Shaping a minibinder for a NIL domain-containing protein

The starting design is a helical minibinder of 93 residues that rests its second and fourth helices against a NIL domain-containing protein from Lacticaseibacillus sharpeae. All structures here are computed, so every effect on binding is a prediction rather than a measurement.

The target, possibly one domain of the full protein: MTNAVNKHQELKFEDSMQFAWSLPAKLKPVIKRVASGASVDIESEPFADDETATIAVRFWGTNEDRDGVIEVIKSSFPELVLKK

The starting binder: SDADKSFDELKEIVKNAKSEKELIRALKILKKVAKAKGGPESKVRKEIIEVIKLLLKKRKVYPVLAELIIFVSRWILKKIAKFSDKEIDEILQ

Structure prediction before any mutation:
């Protein structure tokens, strides 16, 4: 029941491949296919750590949508490391 | 220590860079210096643009870095220097 409630979801990933500059454009369609919300916001900071970028993925969706987004990102972009 | 470098030192690092690794280091230094020097200030904004213009010229020599240079430069211009998207597009052409 609580997994069906829409709310603001935020996922953070680290990318050890600092050359993935088209990543937001590649991530948005994958996330929109899984998440029920209309808007997806992706924010990338280069060299957030010395050798990595931090990518924040934000969307309106259920916890079930969040779990689905995590699974599809891990499958489609295995180089991304989910942050707590 | 990298954040303590002057914009003149950074311009020399970019001009003298002889490898992809040296240019990547220059991009990291630019991010640190821009943040430390008070990025939205008018004089600092001018210096950031000057360094970015030098880096943009390096895309012809190191085309594999072209997208990285644009990504980092856009982020610095927007988040540190507080330029609008339109201004950034004009700077980066």
């Amino acid at each position: 029941m609580t997994n069906a409630v829409n709310k603001h979801q935020e996922l953070k990933f680290e990318d050890s491949m600092q050359f993935a500059w088209s990543l937001p454009a590649k991530l948005k369609p994958v996330i929109k296919r899984v998440a029920s919300g209309a808007s997806v916001d992706i924010e990338s900071e280069p060299f957030a750590d010395d050798e990595t970028a931090t990518i924040a993925v934000r969307f309106w969706g259920t916890n079930e949508d969040r779990d689905g987004v995590i699974e599809v990102i891990k499958s489609s972009f295995p180089e991304l490391v989910l942050k707590k | 220590s990298d954040a303590d470098k002057s914009f003149d030192e950074l311009k020399e690092i970019v001009k003298n860079a002889k490898s992809e690794k040296e240019l990547i280091r220059a991009l990291k230094i630019l991010k640190k210096v821009a943040k430390a020097k008070g990025g939205p200030e008018s004089k600092v904004r001018k210096e950031i643009i000057e360094v970015i213009k030098l880096l943009l010229k390096k895309r012809k020599v190191y085309p594999v870095l072209a997208e990285l240079i644009i990504f980092v430069s856009r982020w610095i211009l927007k988040k540190i220097a507080k330029f609008s998207d339109k201004e950034i597009d004009e700077i980066l052409q």

On binder helix 2, Ile24, Lys28 and Lys31 gather around the target's loop residue Phe47 and its acidic neighbors. On helix 4, Glu67, Leu68 and Phe71 meet the target's helical Trp21, while Phe71, Val72, Trp75 and Lys79 follow the target's strand and loop from Glu43 to Phe47. Each candidate makes swaps in the parent sequence, the best binder so far, and is compared with it.

What happens with Trp75 to Asn? This tryptophan hydrogen-bonds to the backbone of target Ser44 and lies against Glu45 and Pro46. The candidate is predicted to bind worse, and no reliable pose emerges. Asparagine can also donate a hydrogen bond, but it probably lacks the reach and broad surface of the indole ring.

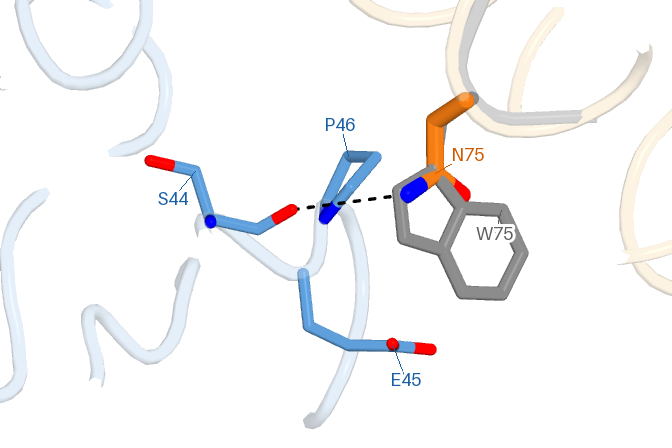
Trp75 to Asn, with the old side chain in gray, the new one in orange, and target Ser44, Glu45 and Pro46 in blue. The close-ups each come from a single predicted structure, whose polar contacts are dashed; a bond that most other predictions lack is treated as absent in the text.

Does Glu67 to Asp matter? The glutamate rests against target Trp21. Predicted binding is about the same, so the parent sequence stays. The shorter acid still reaches Trp21, which may explain the tolerance, and binder Leu27 picks up a contact with target Phe47.

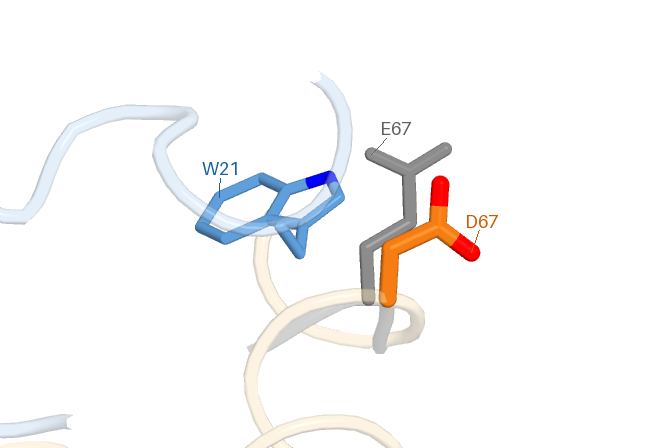
Glu67 to Asp beside target Trp21.

How about Ile24 to Leu, Glu67 to Phe, Leu68 to Gly and Phe71 to Pro together? Ile24 touches target Phe47 and the other three touch target Trp21, with Phe71 also reaching Ser44 and Pro46. The prediction hardly moves, and the swaps are dropped. Leu24 and Gly68 only graze their partners, and Phe67 has no lasting contact. Pro71 still meets Trp21, and binder Val72 trades Phe47 for Trp21. That rearrangement may compensate, though the contacts do not fully explain why so much change is tolerated.

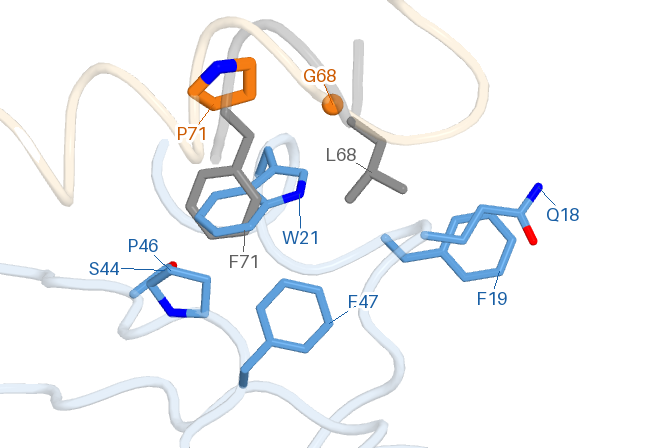
Phe71 to Pro and Leu68 to Gly near target Trp21, Ser44, Pro46 and Phe47.

What comes of Lys28 to Ile, Leu68 to Phe, Phe71 to Arg and Val72 to Met? Lys28 lies on target Phe47 and forms a salt bridge with Glu51, while the others cover target Trp21, Ser44, Pro46 and Phe47. This candidate is predicted to bind far worse and cannot be placed with confidence. A charged arginine and two larger neighbors may fit poorly on this mostly nonpolar patch, but no single swap can be blamed.

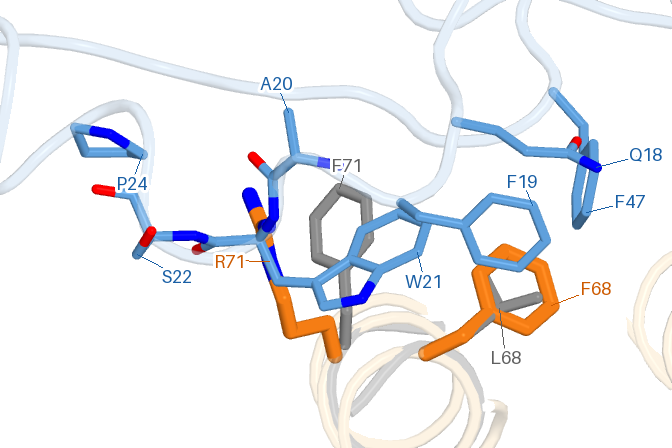
Phe71 to Arg and Leu68 to Phe, laid onto the parent's pose near target Ala20, Trp21 and Phe47.

What about Lys28 to Glu, Glu67 to Leu, Val72 to Glu and Trp75 to Lys? On the target, Lys28 meets Phe47 and Glu51, Glu67 meets Trp21, and Val72 and Trp75 span Ser44 to Phe47. Far worse binding is predicted, with no dependable pose. Plausibly the new acids clash with an already acidic surface, adding to the cost of losing Trp75.

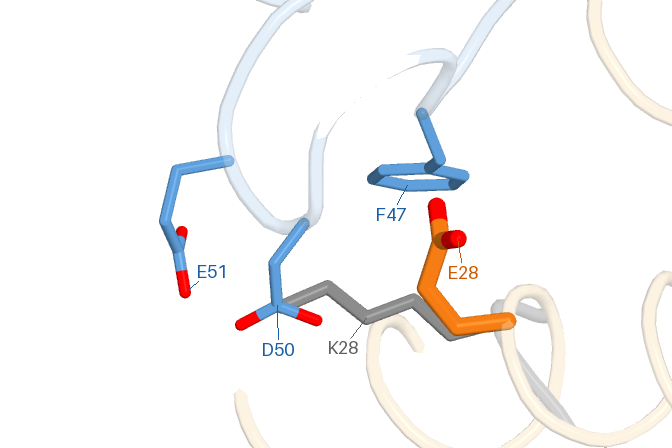
Lys28 to Glu, overlaid on the parent's pose beside target Phe47, Asp50 and Glu51.

How does the binder respond to Ile24 to Gln, Lys28 to Ile, Lys31 to Ile and Leu68 to Phe? Ile24 and Lys28 touch target Phe47, and Leu68 touches target Trp21. Lys31 pairs with target Glu45 and hydrogen-bonds to the backbone of Pro46 and Phe47. The result is predicted to bind worse, and its placement is uncertain. Isoleucine cannot make either lysine's polar bonds, which is one possible cause.

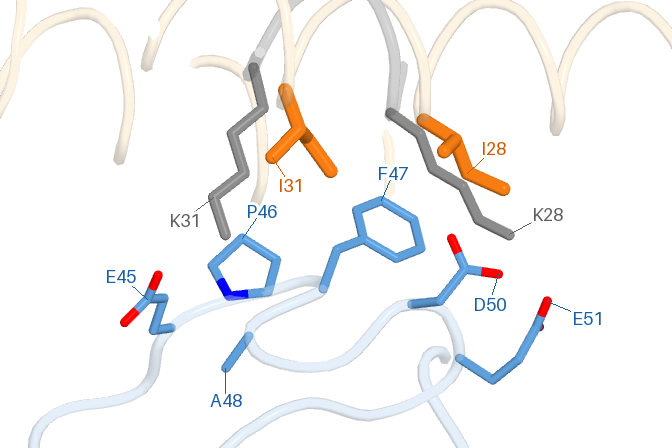
Lys31 to Ile and Lys28 to Ile, set on the parent's pose near target Glu45, Pro46, Phe47 and Glu51.

What does Lys28 to Val do alone? The lysine offers both packing against target Phe47 and a salt bridge to Glu51. The candidate is predicted to bind about as well and is not kept. Valine retains only the packing, suggesting that this salt bridge is dispensable.

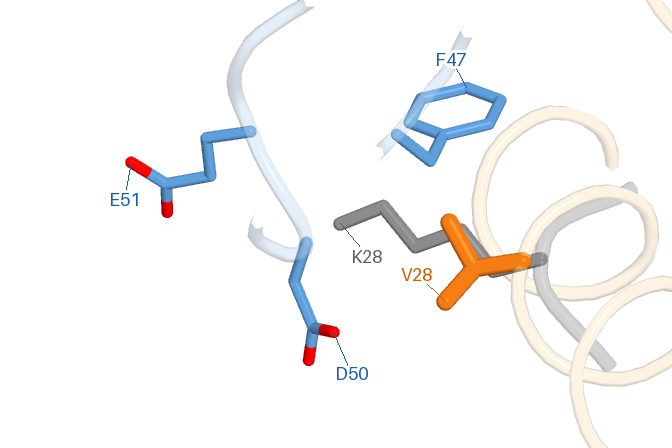
Lys28 to Val with target Phe47, Asp50 and Glu51.

And Lys79 to Ile? This helix 4 lysine forms a salt bridge with target Glu43. Predicted binding is essentially unchanged, so the lysine stays. Isoleucine only brushes Glu43, so the charge pair seems to add little in this parent sequence.

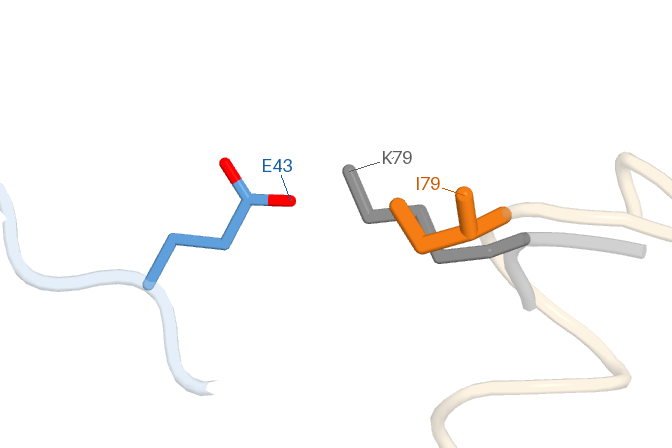
Lys79 to Ile next to target Glu43.

What follows from Lys31 to Arg, Leu68 to Trp and Phe71 to Met? Lys31 holds target Glu45 and the adjoining loop backbone, while Leu68 and Phe71 share target Trp21. The combination is predicted to bind far worse, without a trustworthy pose. Arginine preserves the charge but perhaps not the bonding geometry, and tryptophan may crowd position 68. The effects cannot be separated.

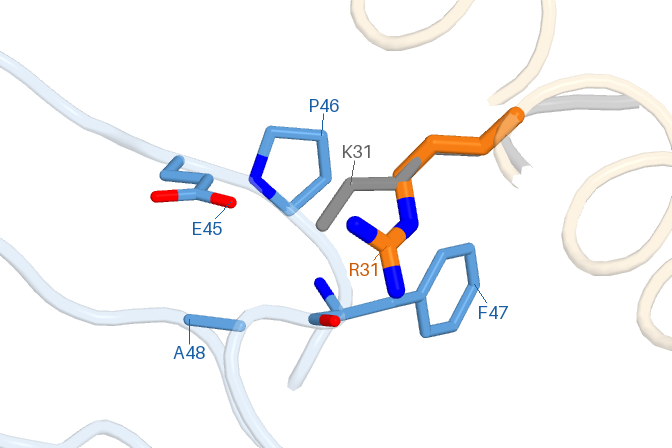
Lys31 to Arg, laid onto the parent's pose by target Glu45, Pro46, Phe47 and Ala48.

What does Leu68 to Arg change? The leucine sits against target Trp21. This candidate is predicted to bind better and becomes the parent sequence. Arg68 keeps Trp21 and also reaches target Met17, while binder Leu27 settles against target Phe47. Arginine's long chain and flat tip probably cover more of this surface while leaving the charge within reach of water.

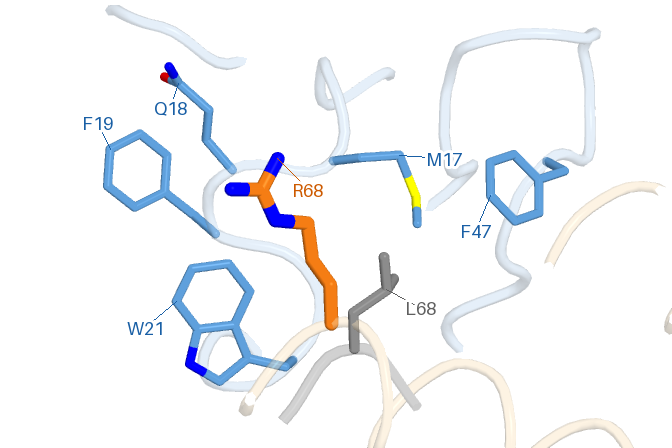
Leu68 to Arg among target Met17, Gln18, Phe19 and Trp21.

How do Lys28 to Arg, Pro40 to Glu, Glu67 to Asp and Phe71 to Trp fare? In this parent, Lys28 meets target Phe47, Asp50 and Glu51, the loop residue Pro40 has no stable contact, and Glu67 touches target Trp21. Phe71 nestles among target Met17, Ala20, Trp21, Ser44 and Pro46. The candidate is predicted to bind far better, and all four swaps carry forward.

Trp71 keeps those partners, adds target Ala53 and hydrogen-bonds to Ser44. Arg28 lies against Phe47 and Asp50, bonds to the Asp50 backbone and pairs with Glu51. Elsewhere, binder Lys32 gains a salt bridge to Asp50, and Arg68 reaches target Gln18. The larger ring, with its hydrogen-bond donor, and the arginine are plausible contributors, though neither is tested alone.

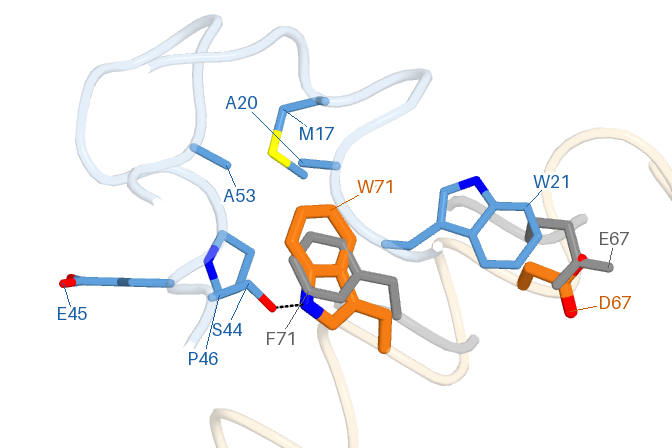
Phe71 to Trp and Glu67 to Asp with target Met17, Ala20, Trp21, Ser44, Pro46 and Ala53.

What is the effect of Lys79 to Leu? The lysine still pairs with target Glu43. The prediction is for worse binding. Leucine makes no lasting contact, but the lost salt bridge is an incomplete explanation because isoleucine is tolerated in the starting design. Either side-chain shape or the changed parent sequence may matter.

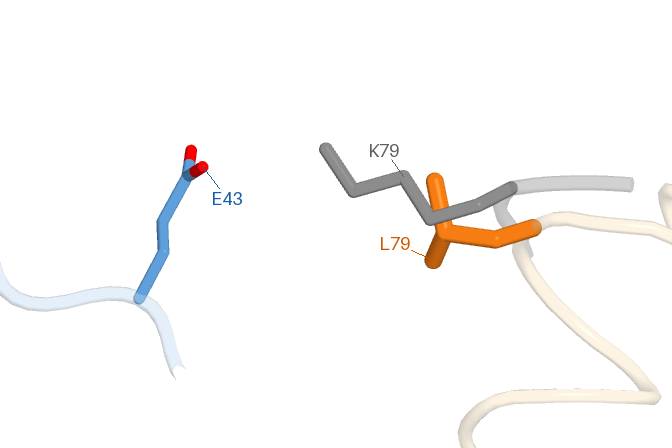
Lys79 to Leu beside target Glu43.

Does Val64 to Lys make a difference? This helix 4 valine has no regular partner on the target. Binding is predicted to stay level, and the swap is left behind. Lysine finds no partner either, probably because the position lies outside the interface.

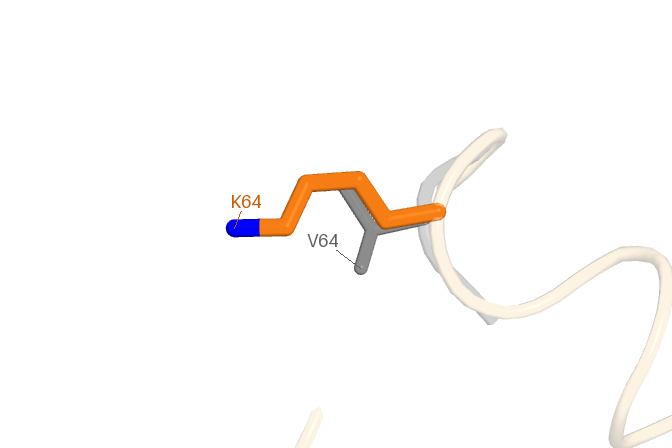
Val64 to Lys, with no target residue close enough to draw.

What happens with Leu27 to Met, Arg28 to Lys and Trp71 to Phe? Leu27 and Arg28 touch target Phe47, Arg28 also engages Asp50 and Glu51, and Trp71 hydrogen-bonds to target Ser44. This candidate is predicted to bind far worse. Met27 and Lys28 still meet Phe47, Lys28 pairs with both acids, and Phe71 keeps the same packing partners. However, the hydrogen bonds to Ser44 and the Asp50 backbone vanish, as does binder Lys32's salt bridge. That suggests these polar links matter, although methionine may carry its own cost.

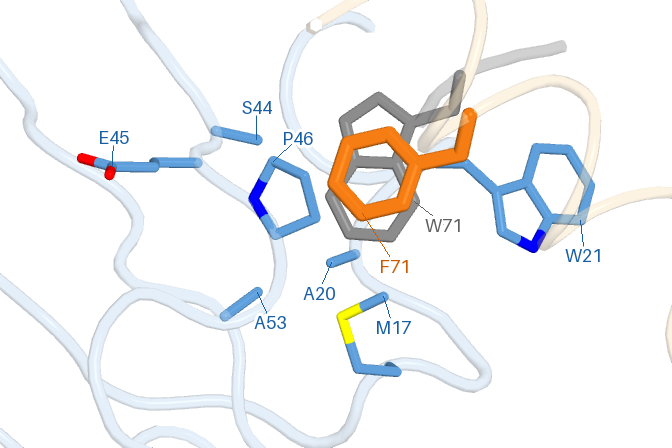
Trp71 to Phe among target Met17, Trp21, Ser44, Pro46 and Ala53.

What about Lys60 to Glu? The lysine sits on helix 3 without a persistent target contact. Predicted binding is much the same, and the parent sequence stands. Glutamate is likewise unengaged, so the reversed charge is probably too distant to count.

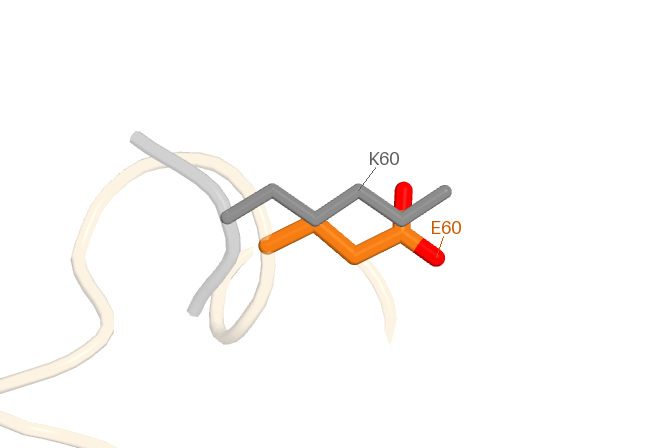
Lys60 to Glu, with no target residue near enough to show.

Where do Ile24 to Val, Leu27 to Asp, Arg28 to Gln and Lys31 to Arg lead? All four original residues engage target Phe47, through either packing or a backbone hydrogen bond. The candidate is predicted to bind far worse and has no convincing pose. Likely costs include an acid placed beside the phenyl ring and the loss of Arg28's charge near target Asp50 and Glu51.

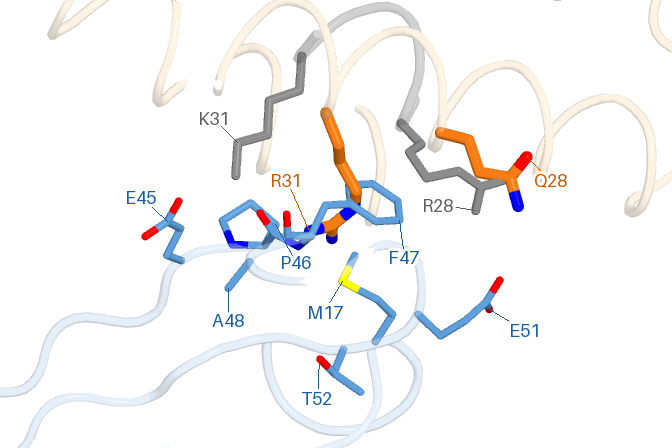
Lys31 to Arg and Arg28 to Gln, overlaid on the parent's pose near target Glu45, Pro46, Phe47 and Glu51.

Does the binder swap Lys43 to Glu alter anything? This helix 3 lysine makes no consistent contact with the target. No real change in binding is predicted, so the swap is not adopted. Glutamate makes none either, which fits a position away from the binding face.

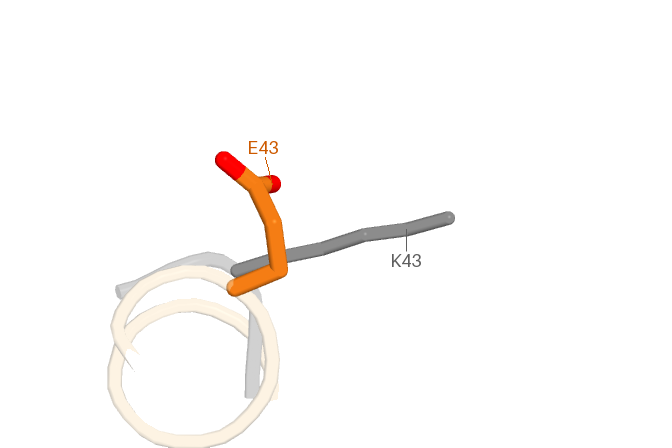
Binder Lys43 to Glu, with no target residue within drawing range.

What comes of Lys35 to Glu, Glu41 to Lys and Ile88 to Thr? These lie on helix 2, a loop and helix 5, respectively, and none steadily touches the target. The candidate is predicted to bind better and takes over as the parent sequence. Trp71's hydrogen bond now goes to the backbone of target Ser44, and Trp75 spreads onto target Glu43 and Ser44. Yet Lys41 and Thr88 remain unengaged, and Glu35 sits near the like-charged target Glu45. A subtle repositioning may be responsible, since the swapped residues' own contacts do not explain the gain.

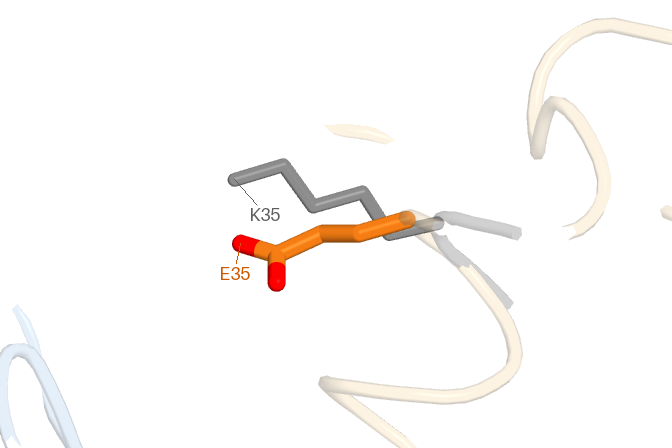
Lys35 to Glu, with no target residue close enough to appear.

How do Ile24 to Val, Leu27 to Ala and Lys31 to Ser fare? Ile24 and Leu27 rest on target Phe47, while Lys31 links to target Glu45 and the loop backbone. Far worse binding is predicted, and the pose is unresolved. The shorter side chains probably leave Phe47 poorly covered and the lysine's partners out of reach.

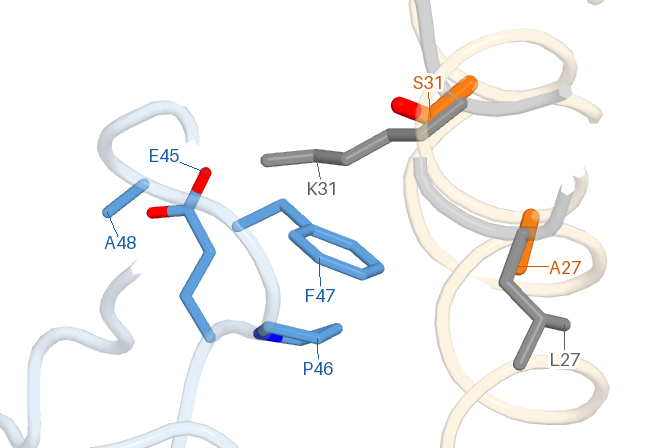
Lys31 to Ser and Leu27 to Ala, set on the parent's pose by target Glu45, Pro46, Phe47 and Ala48.

The best design overall carries Lys28 to Arg, Lys35 to Glu, Pro40 to Glu, Glu41 to Lys, Glu67 to Asp, Leu68 to Arg, Phe71 to Trp and Ile88 to Thr. It is predicted to bind far better than the starting design, with a confidently modeled interface.

Its sequence: SDADKSFDELKEIVKNAKSEKELIRALRILKKVAEAKGGEKSKVRKEIIEVIKLLLKKRKVYPVLADRIIWVSRWILKKIAKFSDKETDEILQ

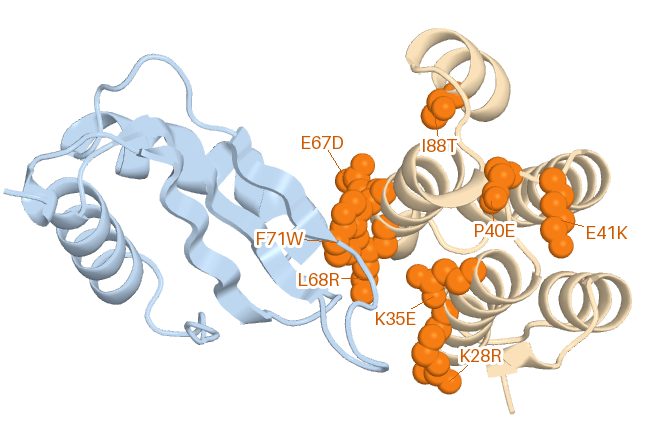
The final complex, with the target in pale blue, the binder in pale orange and side chains that differ from the start as orange spheres.

So what does this target want from a binder? On helix 4, the predictions favor broad side chains that combine packing with polar groups. Trp71 fills the space between target Trp21, Pro46 and Ala53 while bonding to Ser44, Trp75 covers the target from Glu43 to Pro46, and Arg68 lies along target Trp21. Single swaps support Trp75 and Arg68, whereas the case for Trp71 rests on combinations. Small, nonpolar Val72 is retained throughout, position 67 accepts either acid, and Lys79 is worth keeping opposite target Glu43.

On helix 2, the predictions favor nonpolar Ile24 and Leu27 against target Phe47, bordered by positive side chains: Lys31 for target Glu45 and the loop backbone, and Arg28 and Lys32 toward target Asp50. Every candidate that replaces Lys31, even with arginine, is predicted to bind worse, though always alongside other swaps. The predictions also disfavor giving up Trp75 for a smaller polar residue, and combinations that shrink the cover over Phe47 or put charges at binder positions 27, 71 or 72.